Designing an antibody against sulfite reductase [NADPH] flavoprotein alpha-component

Target, sulfite reductase [NADPH] flavoprotein alpha-component: MSTITLISGSTMGSAEYVAEHMAEILEDAGFSTEILHGPSLDKLPQEGIWLVVTSTHGAGELPENIQPLAEEISEQKPDLSKVTYGAVGLGSSEYDTFCGAIRSLDQLLMENGAKRLGDRLEIDIQQHEIPEDPAEEWVKTWSISL

Starting antibody Fv, numbered sequentially along each chain: VH: QVQLQESGPGLVKPSETLSLTCTVSGFSVTKRAWHWVRQAPGKGLEWLGVIRRGRTTYYNTPFTSRLTISVDTSKNQFSLKLSSVTAADTAVYYCARASYRALDHWGQGTLVTVSS VL: EIVLTQSPDFQSVTPKEKVTITCRASQSVGAFLHWYQQKPDQSPKLLIKHVNRLESGIPSRFSGSGSGTDFTLTINSLEAEDAATYYCQQENEYPSTFGQGTKLEIK

Computed backbone of the complex, before any changes:
Amino acid sequence: MSTITLISGSTMGSAEYVAEHMAEILEDAGFSTEILHGPSLDKLPQEGIWLVVTSTHGAGELPENIQPLAEEISEQKPDLSKVTYGAVGLGSSEYDTFCGAIRSLDQLLMENGAKRLGDRLEIDIQQHEIPEDPAEEWVKTWSISL
Amino acid sequence: QVQLQESGPGLVKPSETLSLTCTVSGFSVTKRAWHWVRQAPGKGLEWLGVIRRGRTTYYNTPFTSRLTISVDTSKNQFSLKLSSVTAADTAVYYCARASYRALDHWGQGTLVTVSS
Amino acid sequence: EIVLTQSPDFQSVTPKEKVTITCRASQSVGAFLHWYQQKPDQSPKLLIKHVNRLESGIPSRFSGSGSGTDFTLTINSLEAEDAATYYCQQENEYPSTFGQGTKLEIK
């Protein structure tokens, strides 16, 4: 039984809801899911399938509840070569740093050996007031590749 | 088809704990979000709280010290406990399911009267 | 918390006429604004989700519009069975909140 670990970065915000929505879609498609909101590295399996969802804060920075995870990965340099992941970002095209958080996390995961499955999804809240809609369409297609 | 039904005592004494159960049929209580909403006689709807995917709870601010929402997966039920009740807690209590953040299924409601 | 203010509180209306109910949020709720109908002695019923998405089984005379902080429920050509109390709700953030309600009566 293959479990998809969903990892969200935001506090009581749209990334948390997007991750939960995608998990329901994946479960309806027959996958098992586990959702971790702002986890530490030691709670993550270092192999298998991850789906990372984060909003963008400040000048393109990660939210406070997931920034420690990125710091742990950067410092500890875990071997993530057995991790396959999907990446979803939420941002606003009003800012020069559109979806900077997921872009930096995506790069960090690849630098530590993880392999991204499919394209990174970047959801612009200026175009999508309900970010769950584009996320649902994306995850249905993404899950076919699993 | 999804159905929700509230059950519990209709009369509770002041200072005691109000305890209600919502029995869910046709859908797993471990998926989606499950809400409690109440309505005092002649008044509007008041959101009490939610349990999401059978695990994560959020409560309306005035109730954070008195309210517990929990799930019994073996019976496919979710429950509300409201401690230290007063006459102000007299209301019709509704359970509801949220899909995509909208409350698309509601129980029929149960009146709970707080009186000595 | 986000306060939702409905207008009017009460309206007595003639059948076949157009009815407009407004809901104003104290801060933006994006598209997470929903409308419910509650008939006397009944549970609330979802009419419109996400501002303007009509729920299955709801007559097409109901429609919703708006964005951000200002939202409208419209009933075109009112029917007698539309006598009810109508509530808006935001689910953009917790605590979720309801408007105070708008009661429609038929003349």

All structures and binding outcomes here come from computed predictions, not measurements.

1. Is predicted binding to the target enhanced by the VH G54S variant? Result: Yes, greatly enhanced. The glycine, in CDR-H2, has no steady contact with the target, whereas serine hydrogen-bonds to target E16 and rests against target H37. Nearby, VH T56 also meets that histidine, while VH R32 loses a backbone hydrogen bond to target E24. A small hydroxyl side chain seems to suit this spot, reaching the carboxylate without needing much room. This variant becomes the working design.

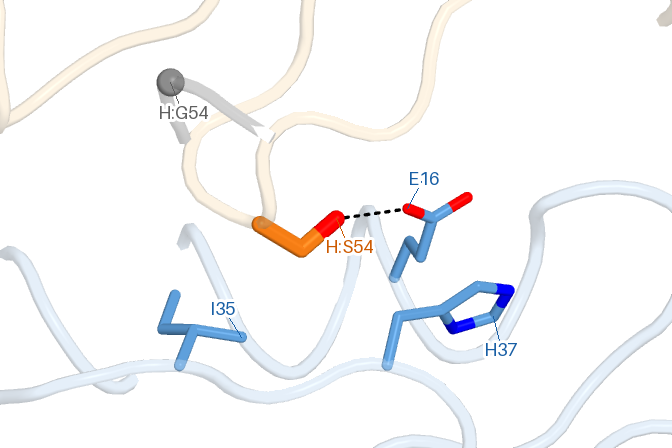
VH G54S beside target E16, I35 and H37, with the old binder laid onto the new pose, the old side chain in gray, the new in orange and target residues in blue. The close-ups each come from a single predicted structure, whose polar contacts are dashed; the text follows the consensus of the predictions, so the two can differ.

2. Can the VH Y100F variant out-bind the working design? Result: Yes, it is predicted to. In CDR-H3, the tyrosine lies against target H21, I130 and E132 and hydrogen-bonds to target D133. Phenylalanine gives up that bond but keeps the ring contacts, and neighbouring VH S99 gains a hydrogen bond to target E24. The ring appears to be the useful part, and the hydroxyl may not repay the cost of leaving water. The substitution is carried forward.

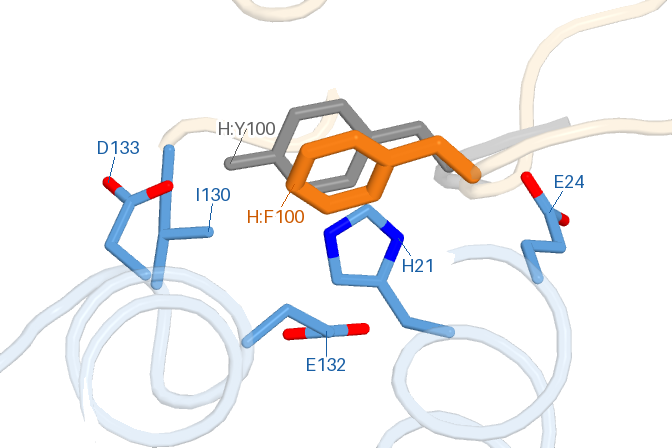
VH Y100F with target H21, E24, I130, E132 and D133.

3. Is VH S54H + VL R53H an upgrade? Result: No, a large predicted downgrade. Histidine at VH 54 touches target I35 but lacks the serine's bond to target E16. In CDR-L2, histidine at VL 53 loses the salt bridge to target D133 and finds no stable partner. The hydrogen bonds from VH R53 to the target T33 backbone and from VH S99 to target E24 also disappear. Histidine is bulkier than serine and, unlike arginine, mostly uncharged, so either substitution could be responsible. Neither is kept.

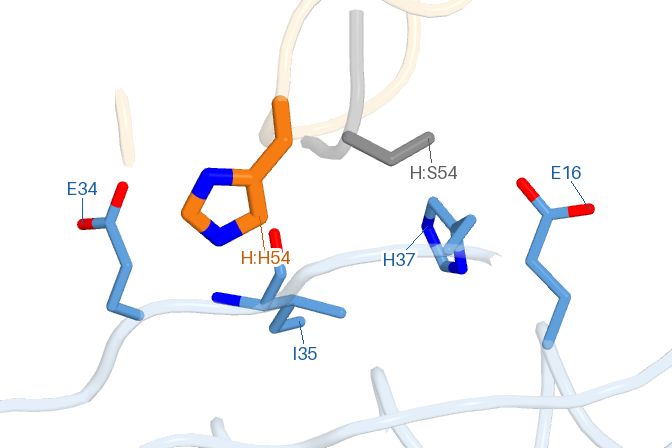
VH S54H with target E16, E34, I35 and H37.

4. What is the binding outcome of VH R52L? Result: Impaired binding, as modelled. This CDR-H2 arginine lies along target E16 and Y17 and forms salt bridges with target E16 and E20. Leucine preserves the packing but cannot pair with the acids. New contacts from VH R53 to target E20 and from VL Y94 to target Y17 do not make up the difference, suggesting that positive charge matters here. The arginine stays.

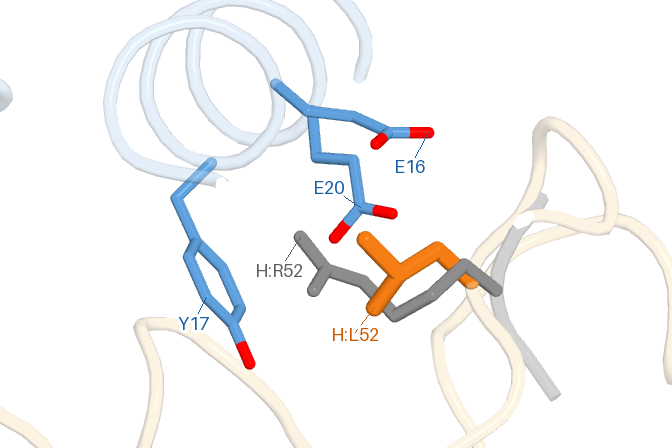
VH R52L with target E16, Y17 and E20.

5. How does VH S54G + VL F32Y look for binding? Result: Unremarkable, with predicted binding about the same. Glycine removes the VH 54 hydrogen bond to target E16. In CDR-L1, tyrosine keeps the phenylalanine's contact with target I130 and adds packing and a hydrogen bond to target E132. Elsewhere some hydrogen bonds vanish, while VH R32 and VH R55 gain salt bridges to target D28 and E34, respectively. Gains and losses may cancel, though the pair does not reveal each substitution's effect. The working design is unchanged.

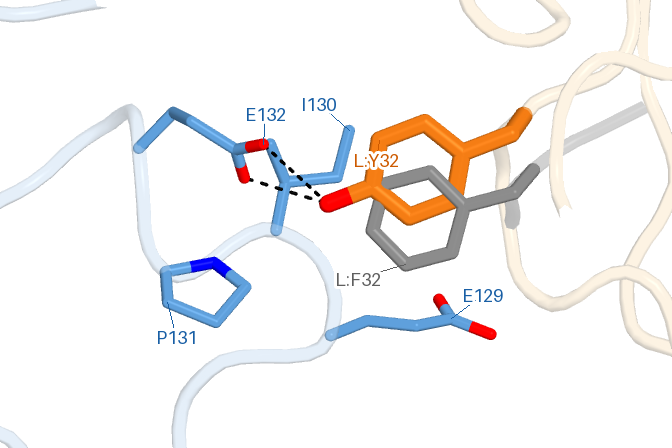
VL F32Y with target E129, I130, P131 and E132.

6. Is binding to the target enhanced by the VL F32V + VL E91Q variant? Result: Yes, enhanced in the prediction. Valine loses the ring's contact with target I130, and VL 91, in CDR-L3, only grazes target Y17 as either glutamate or glutamine. The contacts therefore do not explain the gain. Removing a negative charge near an acidic surface may help, but neither substitution can be credited alone. Both enter the working design.

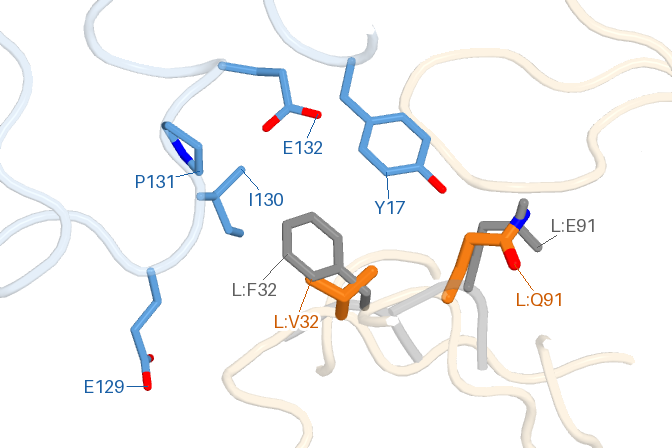
VL F32V + VL E91Q with target Y17, E129, I130, P131 and E132.

7. Can the VH R53E + VL A31S variant out-bind the working design? Result: No, the prediction is a tie. At VH 53, in CDR-H2, glutamate still touches target I35, but it loses the arginine's hydrogen bonds to target T33 and brings a like charge close to target E27. At VL 31, in CDR-L1, serine stays against target I130 and replaces the alanine's packing against target E129 with a hydrogen bond. VL Y94 also gains packing with target Y17. A gain in VL may offset a loss in VH, or both effects may be small. Neither substitution is adopted.

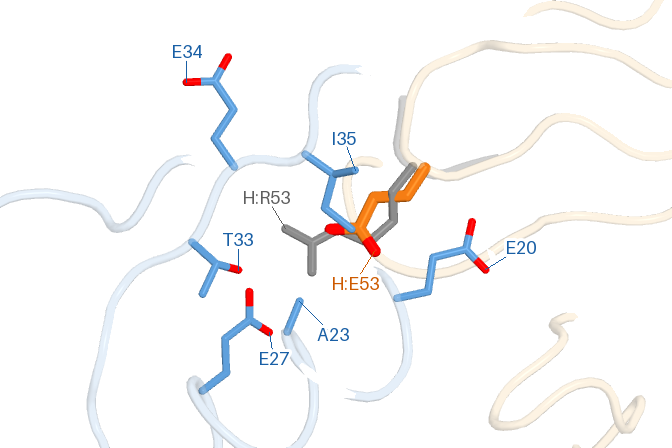
VH R53E with target residues including E27, T33 and I35.

8. Is VH Y58T + VL G30Y an upgrade? Result: No, more of a sidegrade in predicted binding. In CDR-H2, the shorter threonine loses the tyrosine's hydrogen bond to target E16. In CDR-L1, the new tyrosine leans on target E129, which glycine hardly reaches. This could be an even trade, or neither contact may matter much. The working design stays as it is.

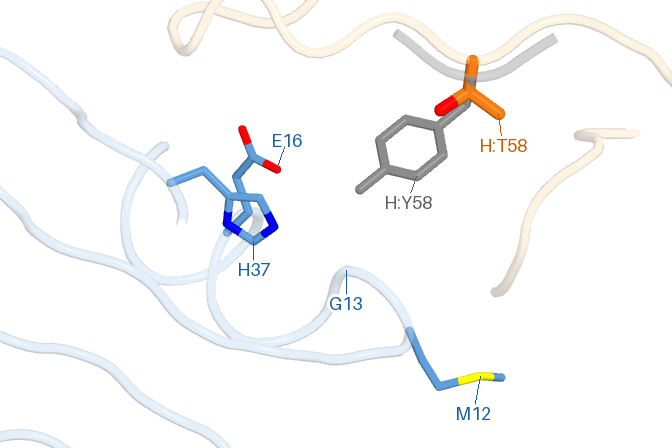
VH Y58T with target M12, G13, E16 and H37.

9. What is the binding outcome of VH T56Y? Result: Essentially unchanged binding, as computed. Threonine and tyrosine at this CDR-H2 position both sit against target H37. The ring finds no further partner, so the site seems to accept extra bulk without rewarding it. Threonine is retained.

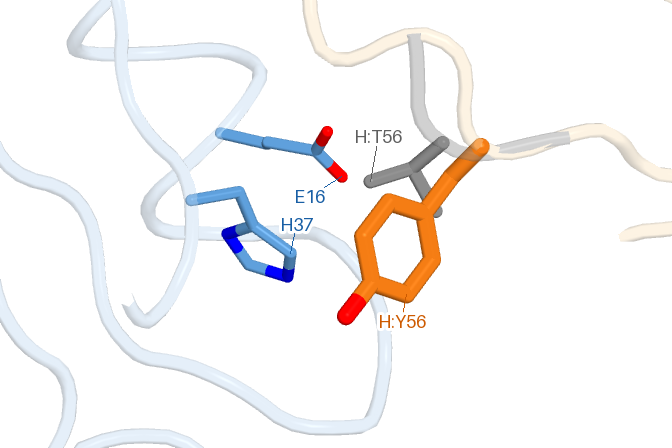
VH T56Y with target E16 and H37.

10. How does VH S54G look for binding on its own? Result: Poor; predicted binding deteriorates. In the working design, the serine hydrogen-bonds to target E16 and nestles against target I35 and H37, and glycine does none of this. Despite some new contacts elsewhere, VH R52 loses its packing with target E16 and Y17, and VH R53 its bond to the target T33 backbone. Serine may thus help seat the surrounding loop, consistent with variant 1, and it stays.

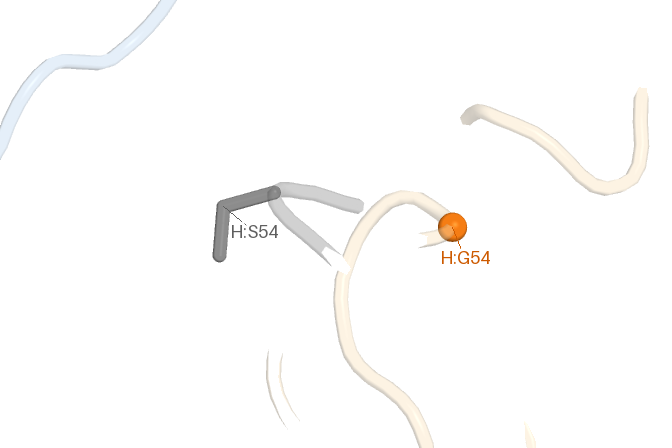
VH S54G, with the old binder laid onto the new pose and no target residue near enough to be drawn.

11. Is binding to the target enhanced by the VH R101L variant? Result: No, it is predicted to be diminished. This CDR-H3 arginine rests on target Y17 and forms a salt bridge with target E132. Leucine keeps only the tyrosine contact. Other contacts rearrange, and the losses include the salt bridge from VH R52 to target E16. As at VH 52, hydrophobic packing seems an inadequate replacement for a charge pair. The substitution is dropped.

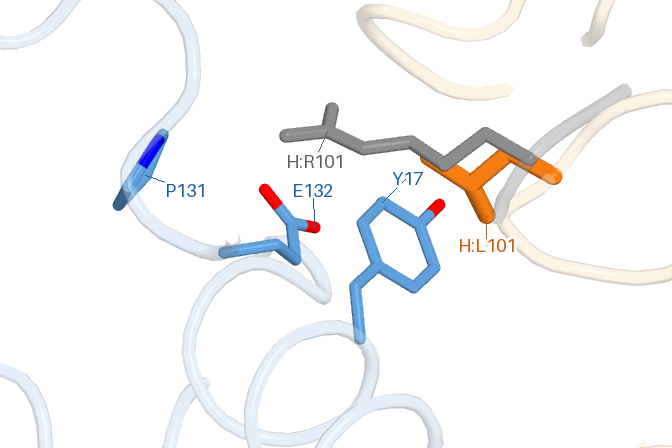
VH R101L with target Y17, P131 and E132.

12. Can the VH R53Y variant out-bind the working design? Result: No, it falls short in the prediction. Like arginine, tyrosine hydrogen-bonds to the side chain and backbone of target T33 and touches target I35. It even adds packing and a backbone hydrogen bond to target E20, so the contacts do not account for the decline. Ring shape or lost charge might contribute, although the tie in variant 7, with glutamate here, cautions against a simple charge explanation. Arginine remains.

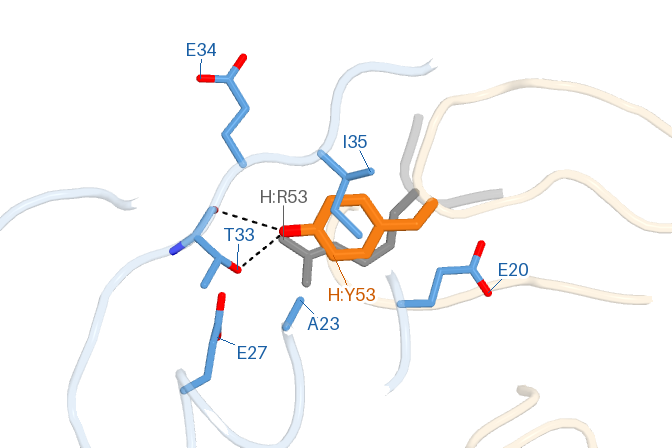
VH R53Y with target residues including E20, T33 and I35.

13. Is VH K31A an upgrade? Result: No, a predicted sidegrade. The CDR-H1 lysine lies against target E27, forms a salt bridge with it and hydrogen-bonds to the target T33 backbone. Alanine merely brushes that glutamate, yet little seems to be lost. A flexible lysine may gain about as much from water as from these partners. The working design keeps the lysine.

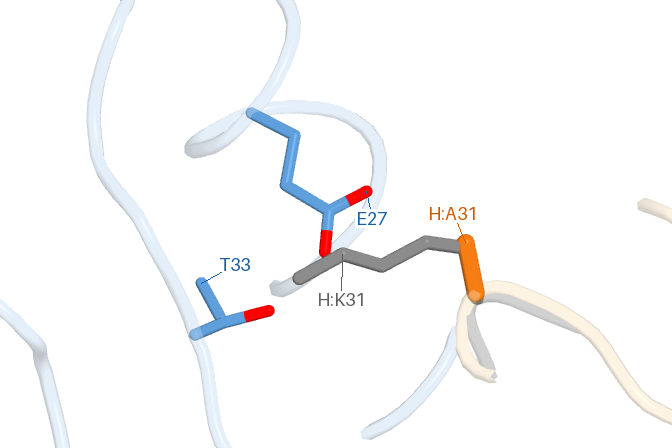
VH K31A with target E27 and T33.

14. What is the binding outcome of VH T56L? Result: Predicted binding is about the same. Leucine takes over the threonine's contact with target H37, just as tyrosine does in variant 9. Polar, aromatic and aliphatic side chains all fare alike, which suggests an undemanding contact. Threonine again stays.

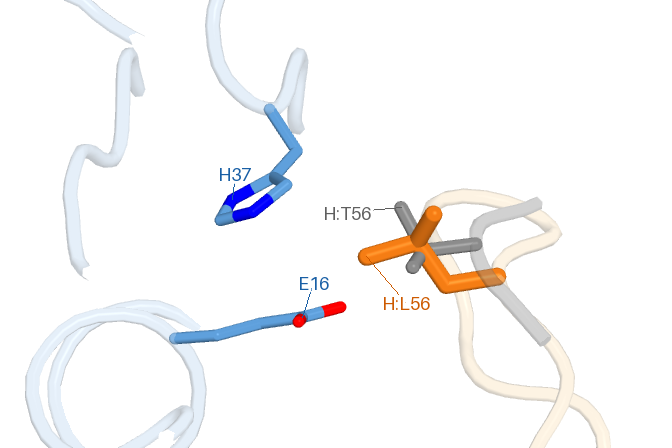
VH T56L with target E16 and H37.

15. How does VH Y58G + VH R101Y look for binding? Result: Very poor; predicted binding deteriorates sharply. The substitutions remove the VH 58 hydroxyl that bonds to target E16 and the VH 101 charge that pairs with target E132. The variant cannot be placed reliably on the target, so its new contacts are unknown. Losing the arginine is a plausible contributor, given variant 11, and glycine may loosen CDR-H2, but their shares cannot be separated. Neither substitution is kept.

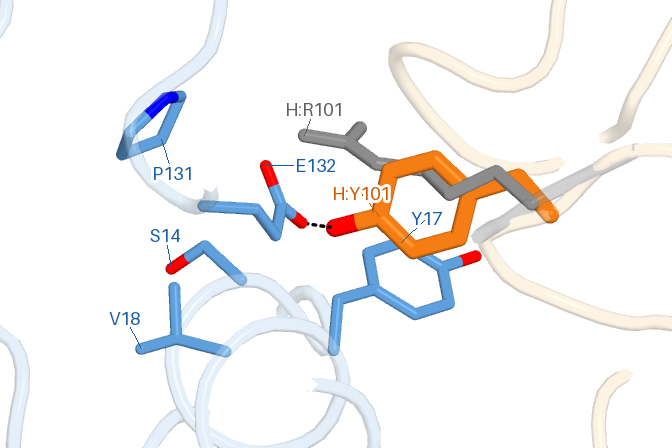
VH R101Y with target S14, Y17, V18, P131 and E132.

The best design overall is variant 6, which carries VH G54S + VH Y100F + VL F32V + VL E91Q. Its predicted binding is far better than that of the starting antibody, and its interface is modelled with confidence.

Final design: VH: QVQLQESGPGLVKPSETLSLTCTVSGFSVTKRAWHWVRQAPGKGLEWLGVIRRSRTTYYNTPFTSRLTISVDTSKNQFSLKLSSVTAADTAVYYCARASFRALDHWGQGTLVTVSS VL: EIVLTQSPDFQSVTPKEKVTITCRASQSVGAVLHWYQQKPDQSPKLLIKHVNRLESGIPSRFSGSGSGTDFTLTINSLEAEDAATYYCQQQNEYPSTFGQGTKLEIK

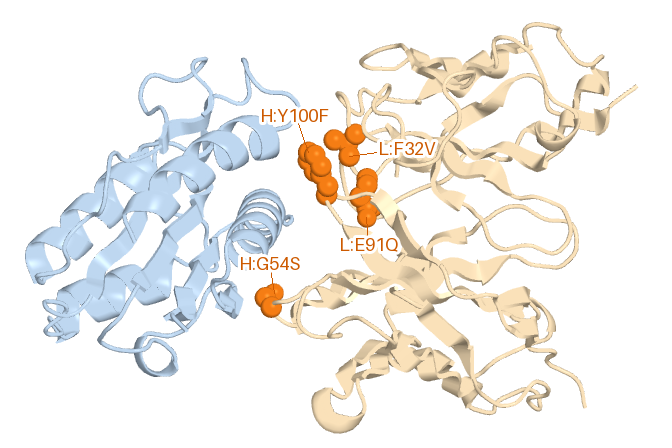
The whole final complex, with the target in pale blue, the binder in pale orange and the side chains that differ from the start as orange spheres.

On this acidic surface, the predictions favor an interface carried by CDR-H2 and CDR-H3. They favor arginine at VH 52 to pair with target E16 and E20, and arginine at VH 101 to pair with target E132, both also lying against target Y17. VH 54 does best with a small hydrogen-bonding serine beside target E16, I35 and H37, and VH 100 with a phenylalanine ring against target H21, I130 and E132. Arginine is preferred to tyrosine at VH 53. VL V32 and VL Q91 are favored as a pair, and keeping VL R53 opposite target D133 is prudent, though its effect is never isolated.

The predictions leave room for change at VH 31 and VH 56. They disfavor leucine at VH 52 or VH 101, glycine alone at VH 54, and especially the combinations VH S54H + VL R53H and VH Y58G + VH R101Y. Extra contacts are not in themselves a sign of stronger predicted binding: VH R53Y adds some and fares worse, while VH Y100F gives up its own hydrogen bond and fares better.